The target was the probable GTP-binding protein EngB from bacteria.

Target sequence: MKIKSALFATSSPSLAACPRAVLPEFAFIGRSNVGKSSLLNLLAEKKDLALVSDLPGKTKLINFFTINNTWSLVDLPGYGYAKVSKTDRIEFNTAVRDYLSQRPTLQRVFALIDSRLPPQEMDLKFVHWLGTNEIPFALVFTKVDKQAAQHTRNAMEKFKQAMAKSTDAQPPIFATSTTTKTGRSELLAFIAQSLTTHKQTNPFTAPRMMSETSRETVVDPEDGDELE

Starting minibinder sequence: SLEEIIEEELLPFFEEEYEFMTKNIKNISEDNIENVAQKIAGHAVGDYLLQKIKEGVPITEELLDITQKLQLKYTPIIIEKLREYVRERQ

The predicted pose of the binder on its target:
Amino acid sequence: MKIKSALFATSSPSLAACPRAVLPEFAFIGRSNVGKSSLLNLLAEKKDLALVSDLPGKTKLINFFTINNTWSLVDLPGYGYAKVSKTDRIEFNTAVRDYLSQRPTLQRVFALIDSRLPPQEMDLKFVHWLGTNEIPFALVFTKVDKQAAQHTRNAMEKFKQAMAKSTDAQPPIFATSTTTKTGRSELLAFIAQSLTTHKQTNPFTAPRMMSETSRETVVDPEDGDELE
Amino acid sequence: SLEEIIEEELLPFFEEEYEFMTKNIKNISEDNIENVAQKIAGHAVGDYLLQKIKEGVPITEELLDITQKLQLKYTPIIIEKLREYVRERQ
Repeated sequence: MKIKSALFATSSPSLAACPRAVLPEFAFIGRSNVGKSSLLNLLAEKKDLALVSDLPGKTKLINFFTINNTWSLVDLPGYGYAKVSKTDRIEFNTAVRDYLSQRPTLQRVFALIDSRLPPQEMDLKFVHWLGTNEIPFALVFTKVDKQAAQHTRNAMEKFKQAMAKSTDAQPPIFATSTTTKTGRSELLAFIAQSLTTHKQTNPFTAPRMMSETSRETVVDPEDGDELE
Repeated sequence: SLEEIIEEELLPFFEEEYEFMTKNIKNISEDNIENVAQKIAGHAVGDYLLQKIKEGVPITEELLDITQKLQLKYTPIIIEKLREYVRERQ
């Protein structure tokens, strides 16, 4: 995918305050200091796209960016932010939870994992919650240039093994570095492919999960209900 | 009017966010002024709506339409203010 435009749209404090769900959305989230802002800037080829999102004492909001007038890049507040007050921390968790579980145009959540660290409990709990709620996600291992390639492969394998203890999910996995630009083309190609699938199945009312996993409910009007 | 009431309530949020951004962003220039202004205006509206939620005010479609309209109204005003800010620092 070639980036022709990347524009800030708005900041929202809750699902109810989010803009109308028109464009397909791809959300990014991770622990503090995982390199989310740098990755977003790399994807959009803009140095200042994700300005000041992680400053201490700043209220953490959901940030929407319109890419090529065809999709939204959604910058979600991270989890495990220690400087946020208990009230502000709870509100961020509620807004993020509501967005991820209820936003009809959300196509994929990119969960950013620091490739330098062993599996972190907060990351595993978050990914477990995504899997349990059938929210489509992918894993993005960041900072892969900071160590040998074998260390990155070991980190990915350890995370997959830890994740497999609590979920059957098998998400796409990406390795990225903003220093070397590793993974940028692969991420954008994945998004482009998802946009093509979304457009074919449900171009105007495409629920993120319903487009990919439709007909898995116990009651399906088209297939009939055995209890009728 | 409801729009005039909301506009008066929003003005301090625009001013506060402008001060925060100019204090914390070191590299404001002609290359990024529009992005910075859009961020100031959008985040100020976001902070205003957050305060309304904390006050127990429901987030209605009318409130969202009015605040979106005011965000668009103030963005070019903030752009001009930022241009003057940049000129003064050369």

All structures and effects on binding described here were computational predictions, not measurements.

In the variant with asparagine in place of binder Glu17, predicted recognition of the target was poorer than in the starting design, which remained the reference (the best design so far). This helix 1 glutamate had formed a salt bridge with target Lys58. Asparagine offered only a neutral hydrogen bond, which may have been an inadequate substitute in this background.

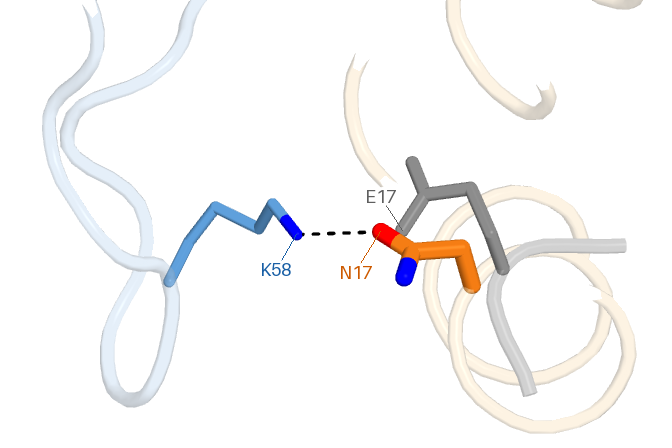
Asparagine in place of binder Glu17 beside target Lys58, with the old side chain in gray, the new one in orange and target residues in blue. Here and below, any dashes link polar atoms that lie close in one sampled model; the text counts only contacts that most of the models share.

Isoleucine in place of binder Gly46, with tryptophan in place of Glu61, greatly reduced predicted binding, and both were discarded. Gly46 in helix 2 had grazed target Ser11, Pro13 and Leu61, while binder Glu61 in helix 3 had just reached target Arg20. Added bulk may have crowded either site, but the variant could not be placed reliably on the target.

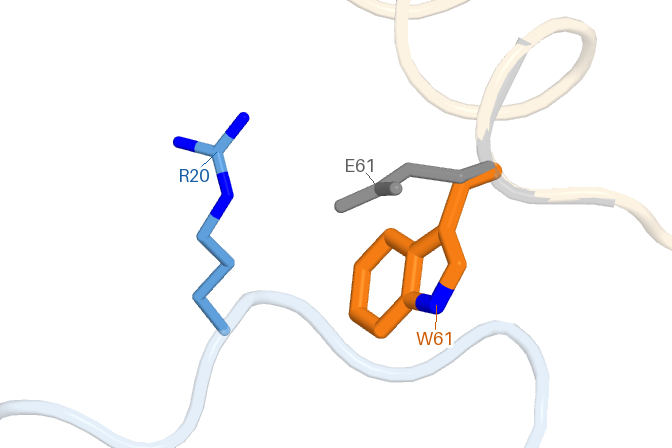
Tryptophan in place of binder Glu61 near target Arg20, with the variant overlaid on the earlier design's pose.

With tyrosine in place of binder Phe20 and isoleucine in place of Leu50, binding was expected to be far poorer, and the reference stood. Phe20 had rested against target Leu55 and Lys58, and binder Leu50 against target Pro13 and Thr59. No dependable binding pose emerged, so the added hydroxyl and the altered branching could not be judged separately.

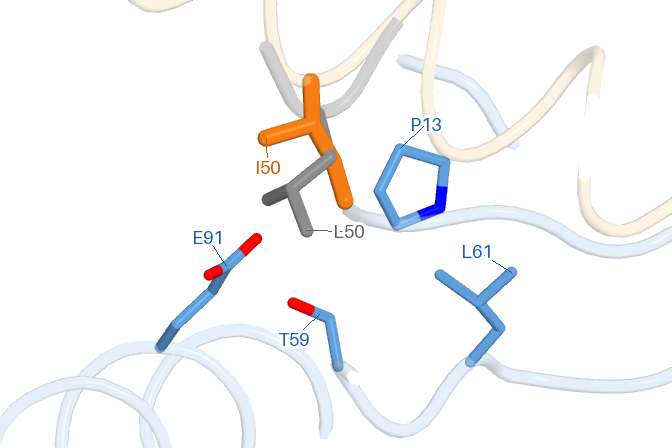
Isoleucine in place of binder Leu50, with target Pro13, Thr59, Leu61 and Glu91.

The binder bearing methionine in place of Gln38, alanine in place of Ile40 and glutamate in place of Asp47 was predicted to bind better and became the reference. Within helix 2, Met38 kept the packing on target Phe8, and position 40 still lacked steady contact. Asp47 had only skimmed the target, whereas the longer Glu47 hydrogen-bonded to and packed against target Thr59, a residue binder Leu50 no longer packed on. Greater reach at 47 or a less polar partner for Phe8 could have helped, but neither was isolated.

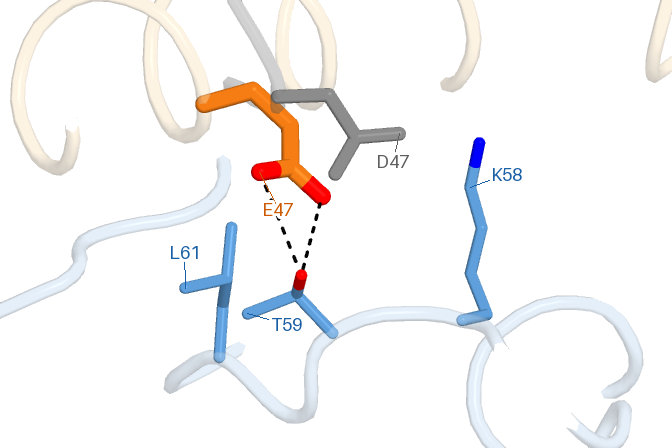
Glutamate in place of binder Asp47, with target Lys58, Thr59 and Leu61.

In the variant with phenylalanine in place of binder Ile53 and serine in place of Glu61, predicted recognition was far poorer, and neither edit was kept. The packing of Ile53 on target Pro13 disappeared, as did the salt bridges that binder Glu61 and Asp65 made with target Arg20 in this reference. The ring may have fitted badly, and the short, neutral serine could not replace the charge pairing.

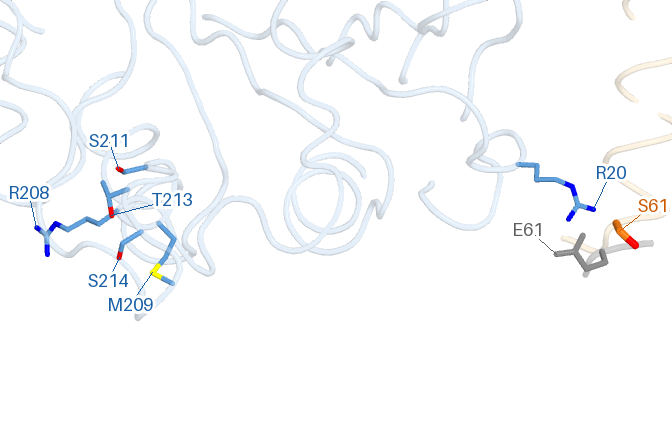
Serine in place of binder Glu61, with target Arg20 and nearby Arg208, Met209, Ser211, Thr213 and Ser214.

Phenylalanine in place of binder Met21 did not appreciably alter predicted binding and was not adopted. The helix 1 methionine had packed on target Val52, whereas the ring only brushed target Leu51, suggesting some latitude at this position.

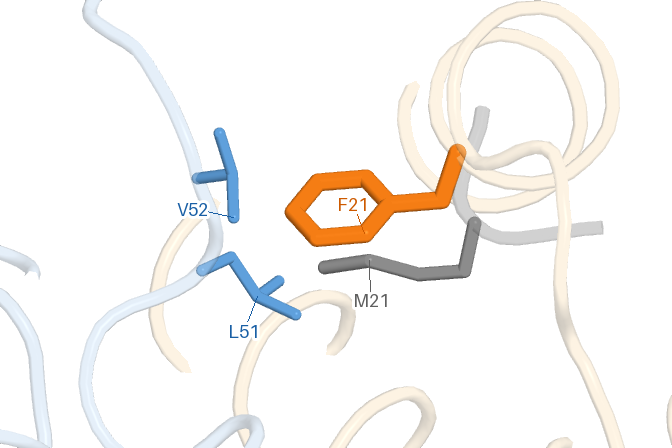
Phenylalanine in place of binder Met21, with target Leu51 and Val52.

With asparagine in place of both binder Glu17 and Ser29, binding was expected to be better, and this variant became the reference. Asn17 again traded the salt bridge to target Lys58 for a hydrogen bond, while loop position 29 made no stable contact before or after. Binder Lys39 gained hydrogen bonds to target Asn63 and the Val52 backbone, and binder Met21 packed on target Leu55, although binder Asn24 and Glu47 lost contacts. Since Asn17 alone had scored worse earlier, the gain may have depended on Asn29 or the altered helix 2.

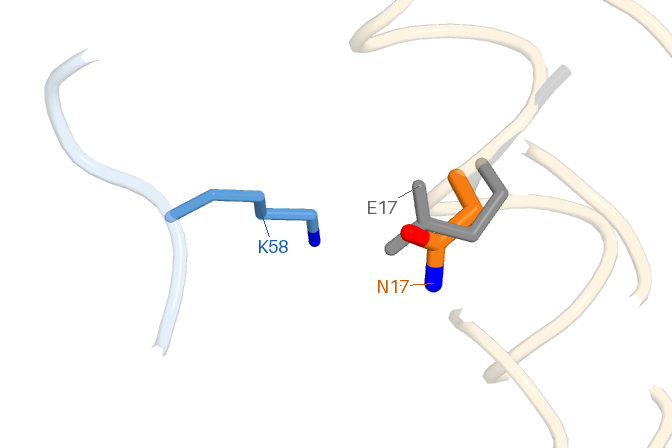
Asparagine in place of binder Glu17, with target Lys58.

The binder bearing isoleucine in place of Met21 and threonine in place of Leu50 was predicted to bind far worse than the reference and was dropped. Ile21 shifted from target Leu55 to Val52, Thr50 hardly reached target Pro13, and binder Lys39 lost its new hydrogen bonds. Both replacements branch at the beta carbon, which tends to disfavor helices and may have contributed.

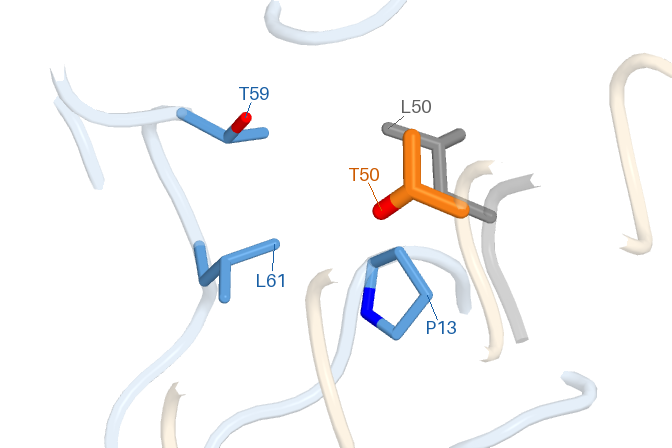
Threonine in place of binder Leu50, with target Pro13, Thr59 and Leu61.

In the variant with leucine in place of binder Phe20 and phenylalanine in place of Leu49, predicted recognition was about equal, leaving the reference unchanged. Leu20 still packed on target Leu55 and Lys58, and binder Phe49 extended from target Pro13 to Ala17. Binder Glu16 gained a salt bridge to target Lys58, but binder Asn17 and Lys39 lost hydrogen bonds, so gains and losses perhaps balanced.

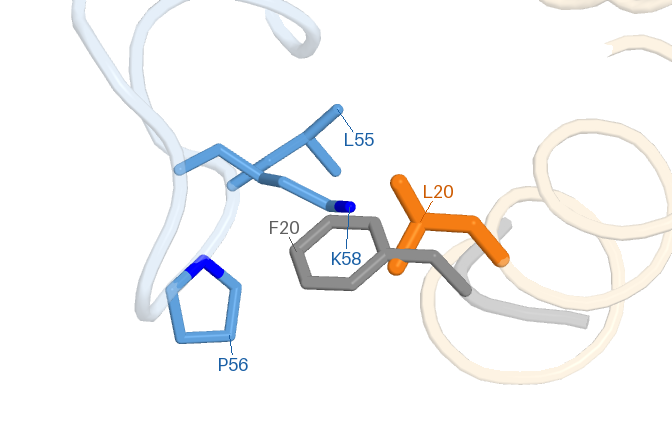
Leucine in place of binder Phe20, with target Leu55, Pro56 and Lys58.

Glutamine in place of binder Glu34 left predicted binding essentially unaltered and was not retained. Both side chains made only glancing contact from helix 2 with target Leu7, so the charge apparently mattered little.

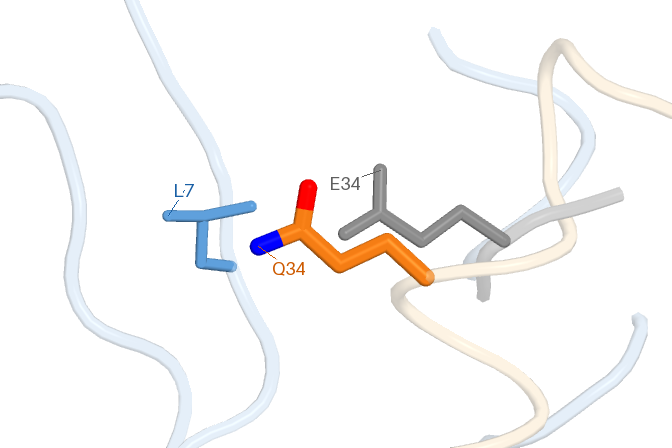
Glutamine in place of binder Glu34, with target Leu7.

With tyrosine in place of binder Leu50 and arginine in place of Leu64, binding was expected to be comparable, and the reference was kept. Tyr50 packed on target Thr59 as well as Pro13. Arg64 in helix 3 preserved the packing on target Ala17 but brought positive charge near target Arg20, and binder Lys39 lost its backbone hydrogen bond. These costs may have offset the broader packing.

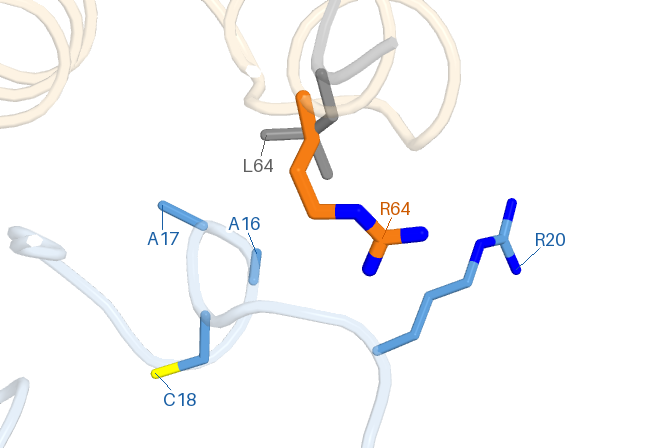
Arginine in place of binder Leu64, with target Ala16, Ala17, Cys18 and Arg20.

The binder bearing glutamine in place of Lys39 was predicted to bind better, and this single edit was carried into the reference. Glutamine retained packing on target Phe8 and Val52 and the hydrogen bond to the Val52 backbone. It gave up target Leu55 and Asn63 but added a hydrogen bond to the backbone of target Leu49. Binder Asn32 and Asn35 also formed hydrogen bonds to target Asp48, with Asn35 leaving target Ala6 and Leu7. A neutral amide, able to both donate and accept hydrogen bonds, probably suited this partly hydrophobic loop better than a charge.

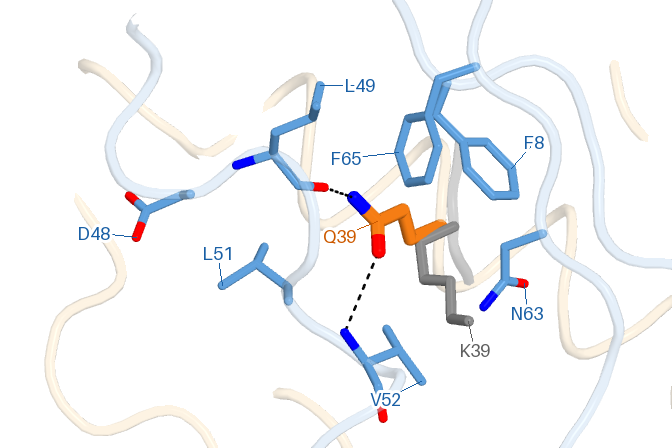
Glutamine in place of binder Lys39, with target Phe8, Asp48, Leu49, Leu51, Val52, Asn63 and Phe65.

In the variant with phenylalanine in place of binder Gly42, glutamine in place of Glu47 and tryptophan in place of Asp65, predicted recognition was far poorer, and all were discarded. Phe42 packed on target Phe8 and Thr10, but neighboring binder His43 lost its packing on target Ser11. Gln47 hydrogen-bonded to the target Thr59 backbone but lacked the salt bridge to Lys58 that Glu47 made in this reference, and Trp65 found no steady partner. Crowding at 42 and lost charge at 47 were both plausible causes.

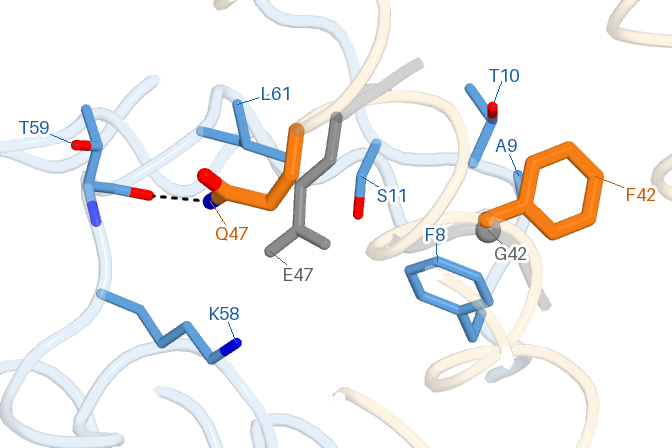
Glutamine in place of binder Glu47 and phenylalanine in place of Gly42, with target Phe8 through Ser11, Lys58, Thr59 and Leu61.

Valine in place of binder Asn35, isoleucine in place of Val36 and leucine in place of Met38 together made little difference to predicted binding and were not adopted. Val35 exchanged a hydrogen bond to the target Asp48 backbone for packing on that residue. Ile36 and Leu38 preserved packing on target Leu51 and Phe8, respectively, as might be expected of conservative hydrophobic swaps.

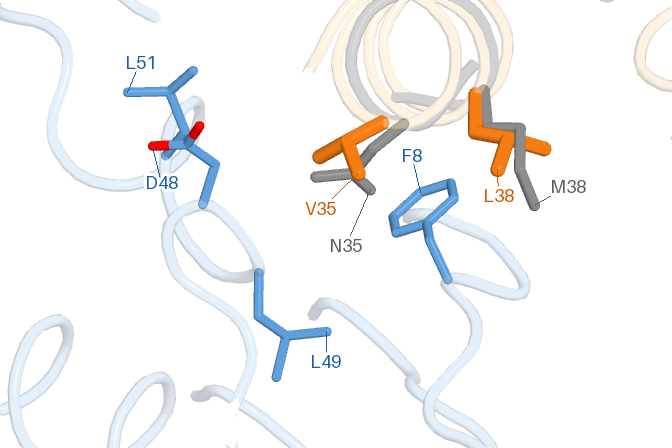
Valine in place of binder Asn35 and leucine in place of Met38, with target Phe8, Asp48, Leu49 and Leu51.

With phenylalanine in place of binder Met21, glutamine in place of Met38 and histidine in place of Gln39, binding was expected to be comparable, so the reference stood. Phe21 packed on target Val52 and Lys58, and Gln38 still met target Phe8. His39 added packing on target Leu51 and Phe65 and kept the backbone hydrogen bond to target Leu49, but not to Val52. Binder Glu47 lost its hydrogen bond to target Thr59. Extra packing may have compensated for these polar losses.

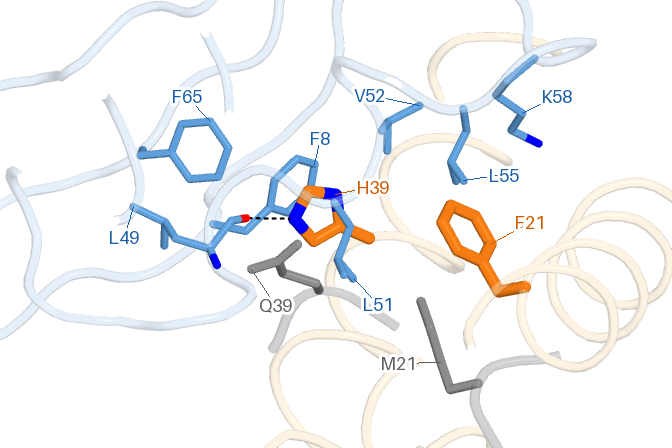
Histidine in place of binder Gln39 and phenylalanine in place of Met21, with target Phe8, Leu49, Leu51, Val52, Leu55, Lys58 and Phe65.

The binder bearing alanine in place of Asn24 was predicted to bind about as well as the reference and did not replace it. Either residue lay at the helix 1 fringe, scarcely reaching target Leu55. Binder His43 exchanged hydrogen bonds to target Ser11 and Asn63 for one to the Thr59 backbone, with no evident net effect.

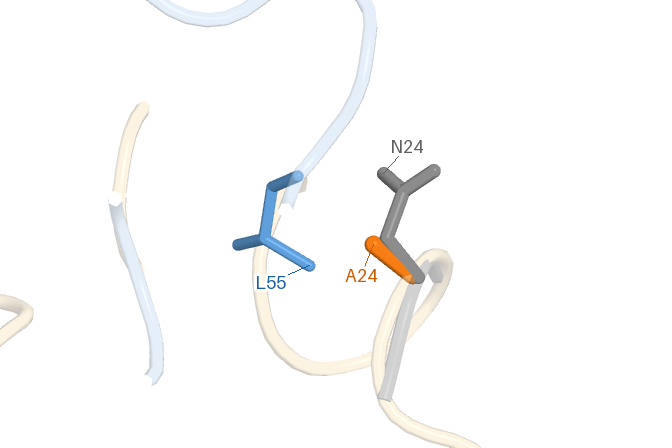
Alanine in place of binder Asn24, with target Leu55.

In the variant with leucine in place of binder Ile25, predicted recognition was about equal, and the edit was not kept. This loop residue stayed on target Leu55 but left Leu51. Binder Gln39 took up packing on target Leu51 and moved a backbone hydrogen bond there from Val52, possibly compensating.

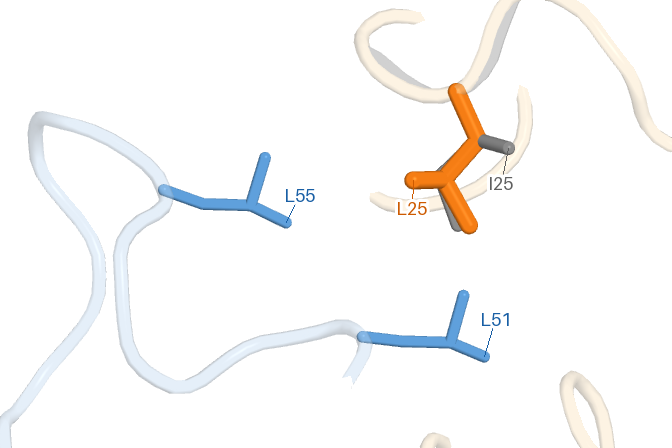
Leucine in place of binder Ile25, with target Leu51 and Leu55.

The best design overall carried Asn17, Asn29, Met38, Gln39, Ala40 and Glu47. It had a confidently modelled interface and was predicted to bind far better than the starting design.

Final sequence: SLEEIIEEELLPFFEENYEFMTKNIKNINEDNIENVAMQAAGHAVGEYLLQKIKEGVPITEELLDITQKLQLKYTPIIIEKLREYVRERQ

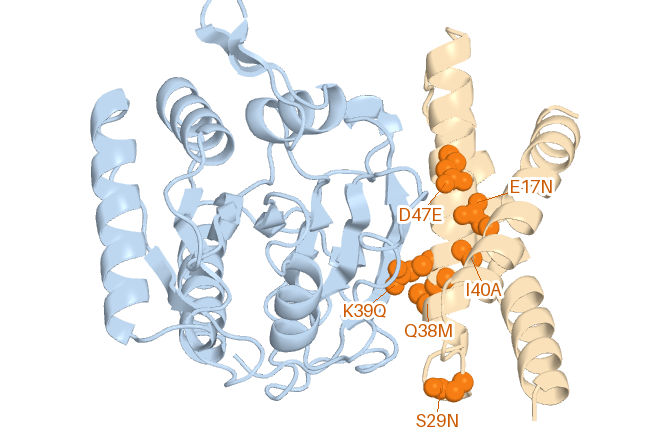
The final complex, with the target in pale blue, the binder in pale orange and side chains differing from the start as orange spheres.

The predictions favored an interface centered on binder helix 2. Position 39 did best with a neutral hydrogen-bonding side chain directed at the target backbone around Leu49 and Val52, and glutamine there was the only individually demonstrated gain. Binder His43 engaged target Ser11 and Asn63, while a long acidic residue at 47 reached target Lys58 and Thr59. Binder Asn17, Asn32 and Gln71 supplied further hydrogen bonds to target Lys58, Asp48 and the Ala9–Thr10 strand, respectively.

Around these, the models favored hydrophobic side chains at binder positions 20, 21, 25 and 36 against the target's Leu51–Lys58 loop, at 49, 50 and 53 against target Pro13, and at 59 and 64 against target Ala17. Several tolerated substitution, as did position 38 on target Phe8. The predictions argued against bulk in place of binder Gly42 or Gly46, beta-branched residues at 50, phenylalanine at 53, and removal of the acids at 47, 61 and 65. Each of those warnings came from combined edits, so none was established individually.